# Designing a minibinder against the hemophore HasA

A phenylalanine on a loop of HasA, the heme-scavenging protein of *Serratia marcescens*, was the landmark of this site. Side chains from three helices of a 77-residue minibinder gathered around its ring.

Target sequence: MAFSVNYDSSFGGYSIHDYLGQWASTFGDVNHTNGNVTDANSGGFYGGSLSGSQYAISSTANQVTAFVAGGNLTYTLFNEPAHTLYGQLDSLSFGDGLSGGDTSPYSIQVPDVSFGGLNLSSLQAQGHDGVVHQVVYGLMSGDTGALETALNGILDDYGLSVNSTFDQVAAATAVGVQHADSPELLAA

Starting binder: SRRARNQRQMAGQSLAENLQDLQDALHNREFVSLSVKRELIDEIGEYSAADMARDGAKRAQYERAKREMLAEIDALQ

Predicted starting complex, target first:
Amino acid sequence: MAFSVNYDSSFGGYSIHDYLGQWASTFGDVNHTNGNVTDANSGGFYGGSLSGSQYAISSTANQVTAFVAGGNLTYTLFNEPAHTLYGQLDSLSFGDGLSGGDTSPYSIQVPDVSFGGLNLSSLQAQGHDGVVHQVVYGLMSGDTGALETALNGILDDYGLSVNSTFDQVAAATAVGVQHADSPELLAA
Amino acid sequence: SRRARNQRQMAGQSLAENLQDLQDALHNREFVSLSVKRELIDEIGEYSAADMARDGAKRAQYERAKREMLAEIDALQ
């Protein structure tokens, strides 16, 4: 799956770094884990109790700011290393208003930004050192650092970084698609 | 399947250990909501149903832990 970004046009001039910082500031503080005792903290999986194709959570600070992580994700509650999220992380979506998660997939009612084709993976044995755990748990704690490091690893192939704007990233990733008449590019 | 995946987690531990882990999770850093934790009480019971049918002490342990966890969940909401 190729890396992609989708974003509301109002964010076209934002750097990825600035958007994620703004999102994290609005989502909440690093003490988010203390709010896990109520259903107002709606963190959970679609497709299972401890695993699924999505993990999603709304902010305990405002009950609106949210993210949806997509892929094939598993959380260790009854086994070791305990309290680890691992597996395949393919997408992250950010915005306001989390819906679904019971009979239908999670979705964001007012979508801001999504990343696709992340292709990040962790093994269970990596525990909290795994990249999937660090990215998702970081976001839950208002810390975008692990995600930004992973994005820089991807964006370096395009000559870009999290300091590039969404418009710049979209243009660079679409160049391959806009050059789709080239057989070499389609084959890549 | 989802059910098989959850059962794999529970299979490495005793009924007592699975109950204790869920009860500890009511108060600690967790990815999942209290509603999901309520569902997990039932899943532990389903997983251990054959053992509890053969061993009344395990049935009593499960029923006690279930009552305590449900009361705690209600108090936390």

All structures and binding outcomes here were computed, and none was measured.

That landmark, target Phe78, touched binder Gln9, Met10, Asn18, Asp21, Leu22, Leu40 and Ile44. Elsewhere, the binder's own Phe31 lay in a largely aromatic pocket. Each round edited the baseline, meaning the best binder so far, so edited positions always belong to the binder.

## Round 1

The first edits were Arg5→Ser/Gln9→Phe/Arg29→Tyr/Ser35→Asn. All four original residues hydrogen-bonded to the target: Arg5 to Ser51, Gln9 to the backbone of Tyr75, Leu77 and Phe78, Arg29 to Tyr137, and Ser35 to Asp39.

With these edits applied, binding was predicted to weaken greatly. No reliable pose emerged, so the loss of polar anchors was only a possible explanation.

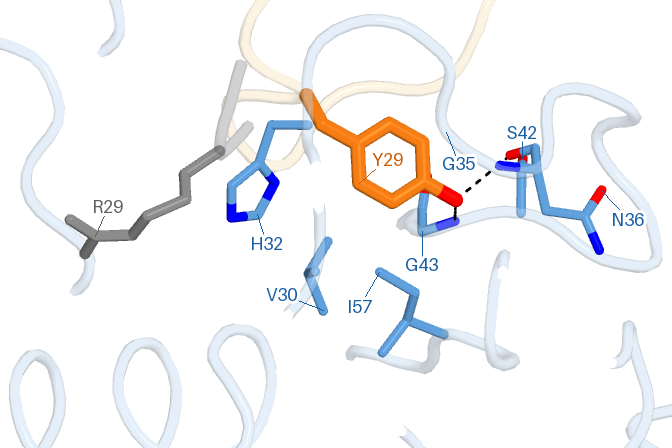
Arg29→Tyr near target His32, Asn36 and Ser42, with the old binder laid onto the new pose (old side chain gray, new orange, target residues blue). In every panel, a dashed line is a polar contact in that particular model; a bond that most other predictions lack is treated as absent in the text.

## Round 2

Next came Met10→Phe/Glu30→Ala/Leu34→Pro/Glu43→Asn. Met10 had rested on target Phe78, Glu30 had bonded to target Tyr75 and His83, and the Leu34 backbone to target Asp39. Glu43 had grazed target Ser49.

In predicted binding, the variant was severely impaired, and it could not be placed with confidence. Alanine lacks a carboxylate and proline a backbone NH, so either may have cost hydrogen bonds.

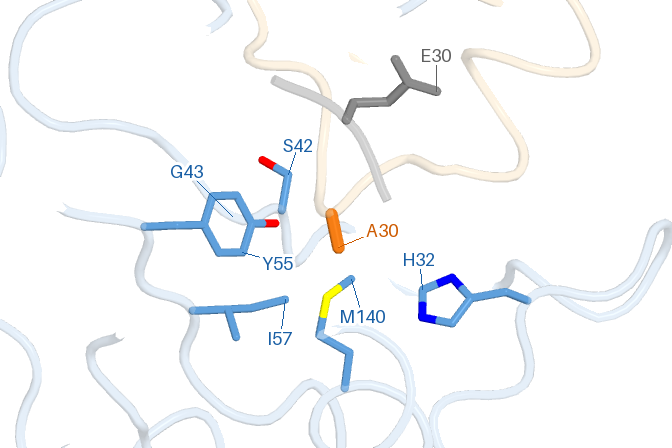
Glu30→Ala near target His32, Tyr55 and Met140, with the old binder laid onto the new pose.

## Round 3

Gln13→Met/Asn18→Gln/Glu30→Asp/Val36→Gln changed two neighbours of target Phe78, the glutamate bonded to target Tyr75 and His83, and a valine brushing target Ser49.

The binder was computed to underperform the baseline by a wide margin. Without a trustworthy pose, contacts could not explain why, although methionine cannot reproduce the side-chain hydrogen bond of Gln13.

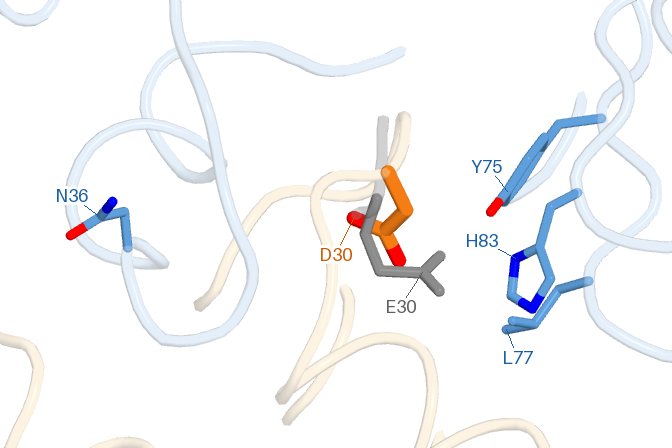
Glu30→Asp with target Asn36, Tyr75, Leu77 and His83.

## Round 4

Ser35→His was tried alone. This helix 3 serine had bonded to target Asp39 through both backbone and hydroxyl.

Predicted binding held steady, and the baseline stayed. Histidine kept the backbone bond and leaned against Asp39, while binder Asn28 and Arg29 gained bonds to target His32. The hydroxyl therefore seemed replaceable.

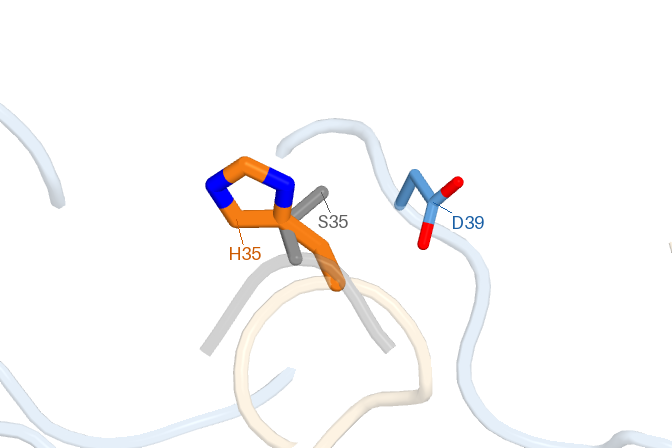
Ser35→His beside target Asp39.

## Round 5

Gln13→His/Phe31→Tyr altered two loop residues. Gln13 had bonded to the backbone of target Phe78, and Phe31 had nestled among target Tyr55, Tyr75, Leu85, His133, Tyr137 and Met140.

Modelled recognition of the target was intact but no better. His13 kept the bond. Tyr31 lost contact with His133 and Tyr137 and its backbone bond to Tyr55, perhaps offset by new bonds from binder His27 and Asn28.

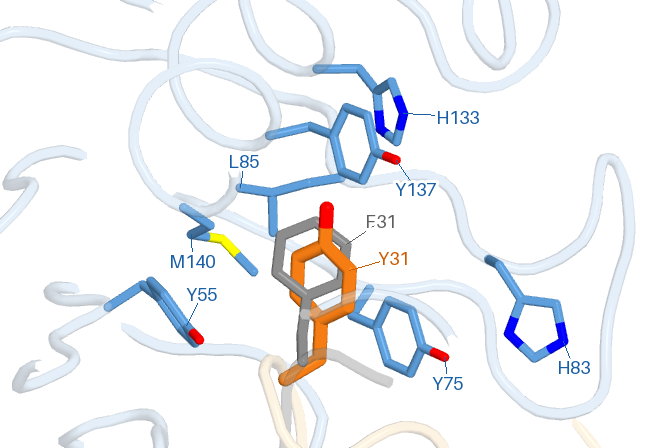
Phe31→Tyr among target Tyr55, Tyr75, Leu85, His133, Tyr137 and Met140.

## Round 6

Ile44→Leu moved the branch point of a helix 3 side chain that touched target Phe78.

No effect on affinity was expected. Leucine made no lasting target contact, while binder His27 and Arg29 gained bonds to target Gly35 and His32, respectively. Ile44 was probably a minor part of the cluster around the ring.

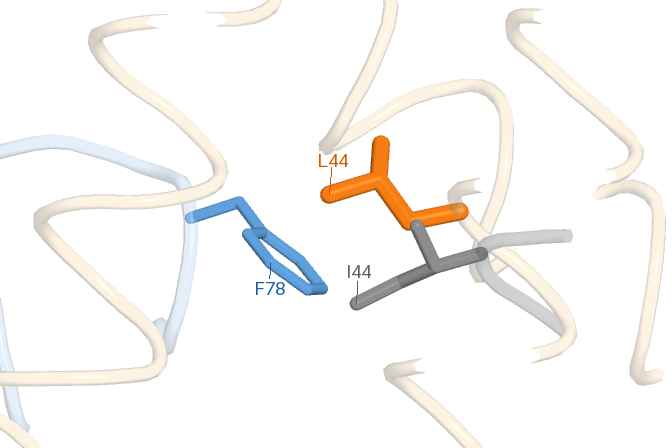
Ile44→Leu beside target Phe78.

## Round 7

Arg2→Lys/Gln9→Ser fell in helix 1, where Arg2 lay against target Gly48 and Gln9 bonded to the backbone of three target residues.

With this pair applied, predicted binding probably weakened. Lys2 still met Gly48, but Ser9 offered only a bond from its backbone to target Asn79. Serine was plausibly too short to reach glutamine's partners.

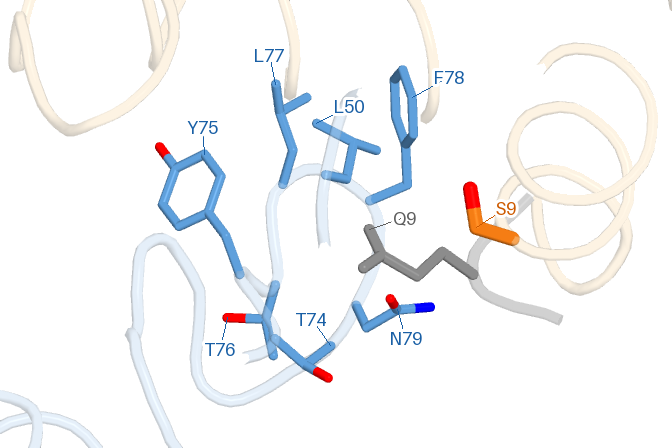
Gln9→Ser with target Tyr75, Leu77, Phe78 and Asn79.

## Round 8

Gln13→Asn removed one methylene from the loop residue bonded to the backbone of target Phe78.

In predicted binding, the variant was improved, and it became the baseline. Asparagine made the same bond, so the contacts did not explain the gain. A shorter amide may give up less freedom on binding.

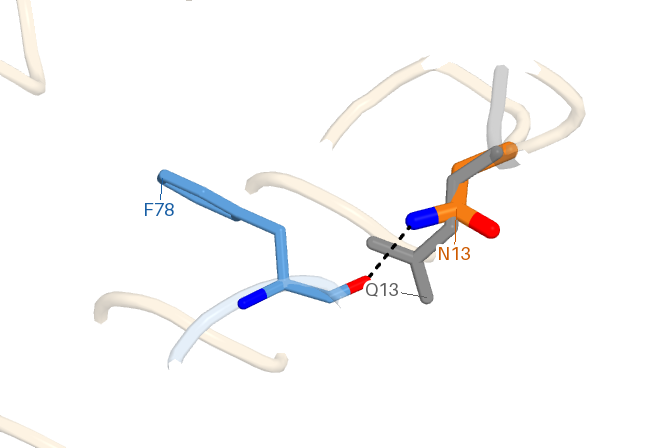
Gln13→Asn beside target Phe78.

## Round 9

The edits were Arg5→Glu/Asn13→Arg/Asp21→Ser/Glu43→Gln. Arg5 had bonded to target Gly47 and Ser51, and Asn13 to target Phe78. Asp21 had lain against target Leu77 and Phe78, while Glu43 had no regular partner.

The binder was computed to perform like the baseline and was not kept. Arg13 added a salt bridge to target Glu80 and Ser21 a bond to the Leu77 backbone, but Glu5 disengaged and binder Glu30 lost target His83. Gains and losses may have cancelled.

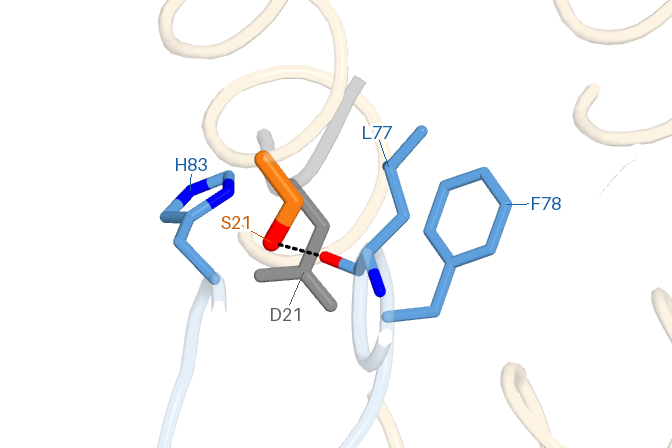
Asp21→Ser with target Leu77, Phe78 and His83.

## Round 10

Arg3→Lys/Asp21→Ser/Asp24→Glu/Ser48→His followed. On helix 2, Asp21 had touched target Leu77 and Phe78, and Asp24 had just reached target His83. The other two lacked stable contacts.

Predicted binding improved slightly, and all four edits were carried forward. Their contacts were essentially unchanged, leaving the cause open. Removing a charge beside two hydrophobic side chains might have helped, though Ser21 was never tested alone.

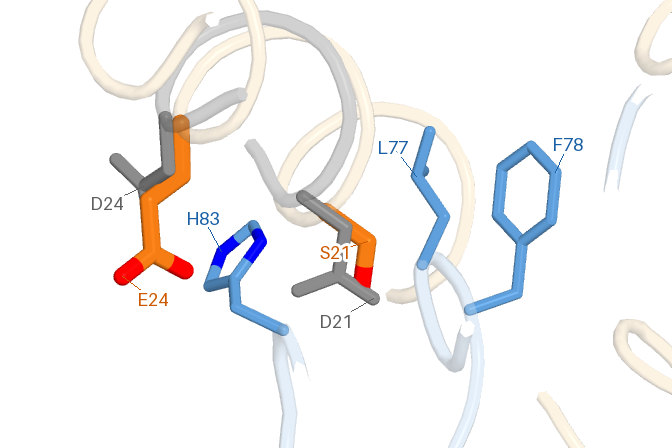
Asp21→Ser/Asp24→Glu with target Leu77, Phe78 and His83.

## Round 11

In Asn6→Arg/Asn28→Asp/Arg29→Lys/Leu34→Lys, only Asn6 had been firmly engaged, bonding to target Ser49 and touching target Leu50. The others had skimmed target His83 or the loop around target Val37.

Modelled recognition was far poorer. The binder shifted, with Arg6 bonding to target Gly48, Asp28 to target Tyr75, and the Lys29 backbone to target Ser42 and Gly43. Binder Phe31 lost its backbone bond to target Tyr55, suggesting that the new bonds came with a less favorable seating.

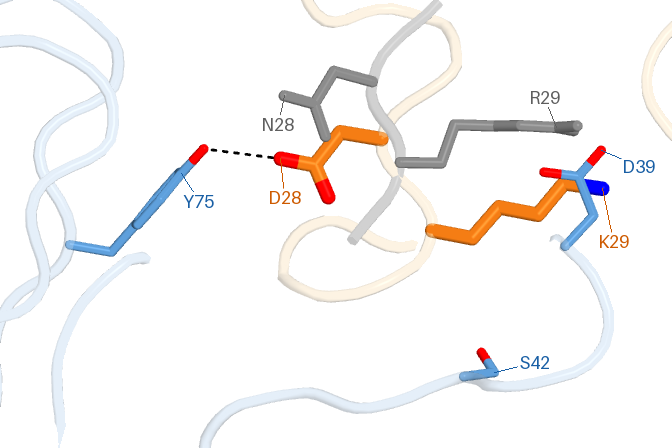
Arg29→Lys/Asn28→Asp near target Asp39, Ser42 and Tyr75, with the old binder laid onto the new pose.

## Round 12

Gln7→Met/Glu43→Gln changed residues on helices 1 and 3 that had no persistent contact with HasA.

The expected effect on affinity was negligible. Neither replacement engaged the target, which probably explained the tolerance, although some hydrogen bonds rearranged elsewhere.

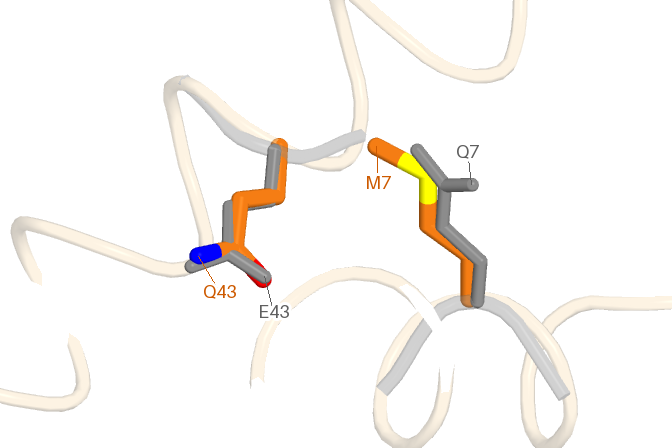
Gln7→Met/Glu43→Gln, with no target residue close enough to draw.

## Round 13

Asn6→Leu/Gln9→Tyr replaced two helix 1 amides, one bonded to target Ser49 and the other to the backbone of target Tyr75, Leu77 and Phe78.

With both applied, binding was predicted to weaken sharply. Leu6 rested on target Ser49 and Leu50, and Tyr9 on target Leu50, Phe78 and Asn79, but neither side chain made a hydrogen bond. Bulk seemed a poor substitute for polar pairing here.

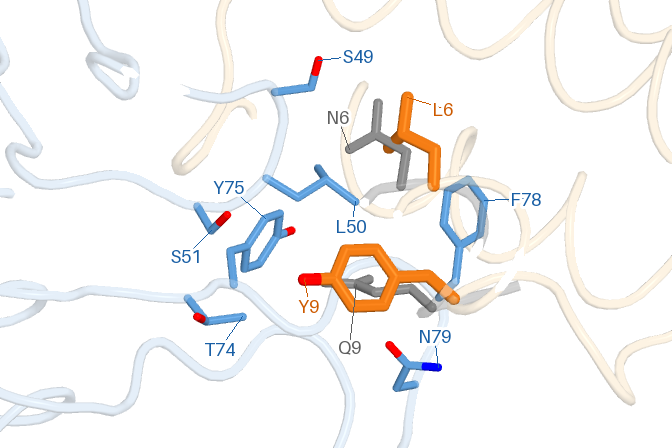
Gln9→Tyr/Asn6→Leu with target Ser49, Leu50, Tyr75, Phe78 and Asn79.

## Round 14

Gln9→Asn/Leu40→Phe shortened the same backbone-binding glutamine and enlarged a helix 3 residue lying against target Phe78.

In predicted binding, the variant was about unchanged, and the baseline stood. Asn9 lost glutamine's three bonds, instead touching target Leu50 and bonding through its backbone to target Asn79. Phe40 spread across target Leu50, Leu77 and Phe78, which may have compensated.

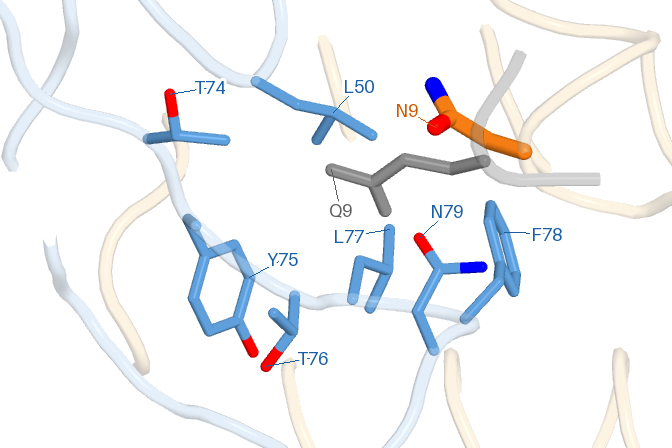
Gln9→Asn with target Leu50, Tyr75, Leu77, Phe78 and Asn79.

## Round 15

Asn6→Ser/Asn18→Gln/Glu30→Asp/Asp42→Glu came next. Asn6 had engaged target Ser49 and Leu50, Asn18 target Phe78, and Glu30 target Tyr137. Asp42 had no steady partner.

The binder was computed to fall far below the baseline. Asp30 bonded to target His32, Tyr75 and His83, but Ser6 hardly reached HasA, binder Asn13 lost its bond, and binder Leu22 and Ala25 left target Leu77. Together, these conservative edits apparently loosened the hold on that target loop.

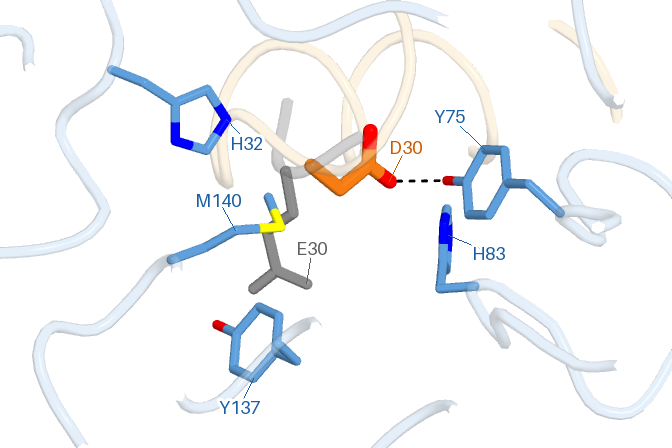
Glu30→Asp with target His32, Tyr75, His83 and Tyr137.

## Round 16

Lys37→Thr/Ala50→Asp altered two helix 3 residues, neither in sustained contact with HasA.

Predicted binding improved, and the pair entered the baseline. Neither new residue engaged the target directly, but binder Ser21 gained bonds to target Leu77 and His83, and binder Glu24 also bonded to His83, while a few packing contacts were lost. The effect was presumably indirect, through helix positioning or a more negative net charge.

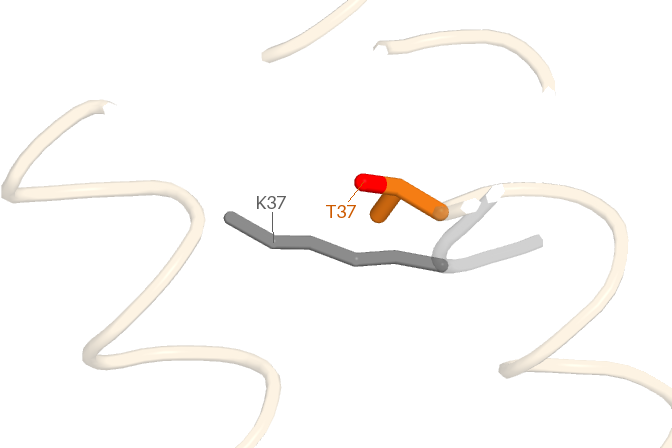
Lys37→Thr, with no target residue close enough to draw.

## Round 17

The edits were Ser21→Val/Arg29→Met/Ser35→Arg/Ile44→Phe. Ser21 had bonded to target Leu77 and His83, Arg29 to the backbone of target Asn31, and Ser35 to target Asp39. Ile44 had touched target Phe78.

Modelled recognition was much poorer. Val21 lay against Leu77 and Phe78 without bonding, Met29 met target Val37 and Asn41, and Arg35 and Phe44 found no lasting partners. The combined loss of hydrogen bonds was a likely cause.

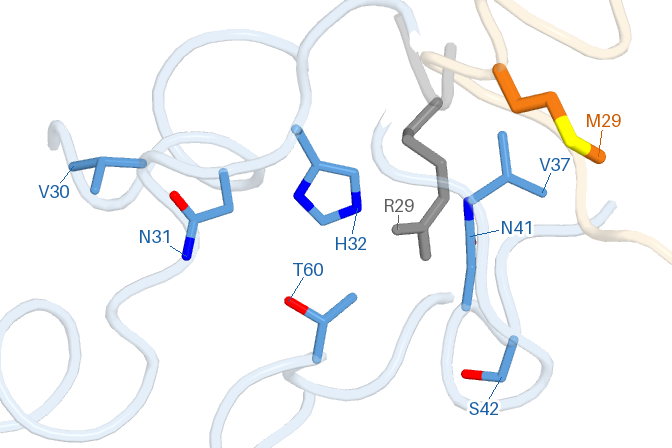
Arg29→Met with target Asn31, His32, Val37 and Asn41.

## The resulting design

The best design came from round 16 and was predicted to bind far better than the start, with a confidently modelled interface. It carried Arg3→Lys/Gln13→Asn/Asp21→Ser/Asp24→Glu/Lys37→Thr/Ser48→His/Ala50→Asp.

Final binder: SRKARNQRQMAGNSLAENLQSLQEALHNREFVSLSVTRELIDEIGEYHADDMARDGAKRAQYERAKREMLAEIDALQ

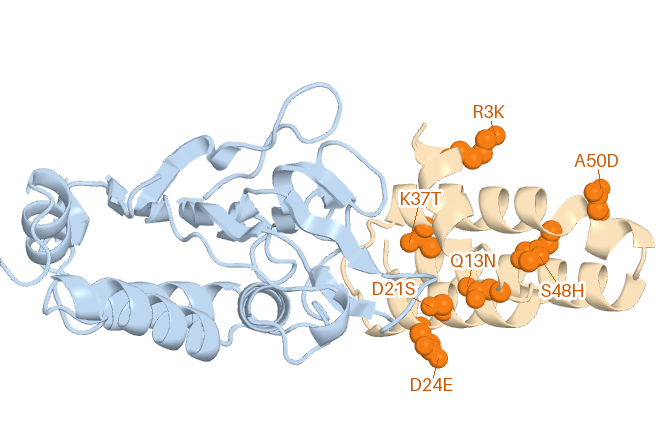
The final complex, with the target pale blue, the binder pale orange and side chains that differ from the start as orange spheres.

## What HasA wanted from a binder

The predictions favored surrounding target Phe78 with binder Met10, Asn18, Leu40 and, less critically, Ile44, while polar side chains paired with the nearby target backbone. These were glutamine at binder position 9, asparagine at 13 and serine at 21. Only Asn13 was shown to help in isolation. Binder Ser21 and Glu24 also shared target His83.

The favored design kept an aromatic ring at binder position 31 in the pocket lined by target Tyr55, Tyr75 and Met140, with tyrosine tolerated in one paired edit. Binder Asn6 bonded to target Ser49, and position 35, as serine or histidine, kept a backbone bond to target Asp39.

The predictions disfavored aromatic residues at binder position 9 and the removal of several hydrogen bonds at once. Every variant that replaced binder Asn6, Asn18, Arg29 or Glu30 also fared far worse, even with similar side chains. Those edits always came with others, so they argued for caution at these positions without proving any one of them essential.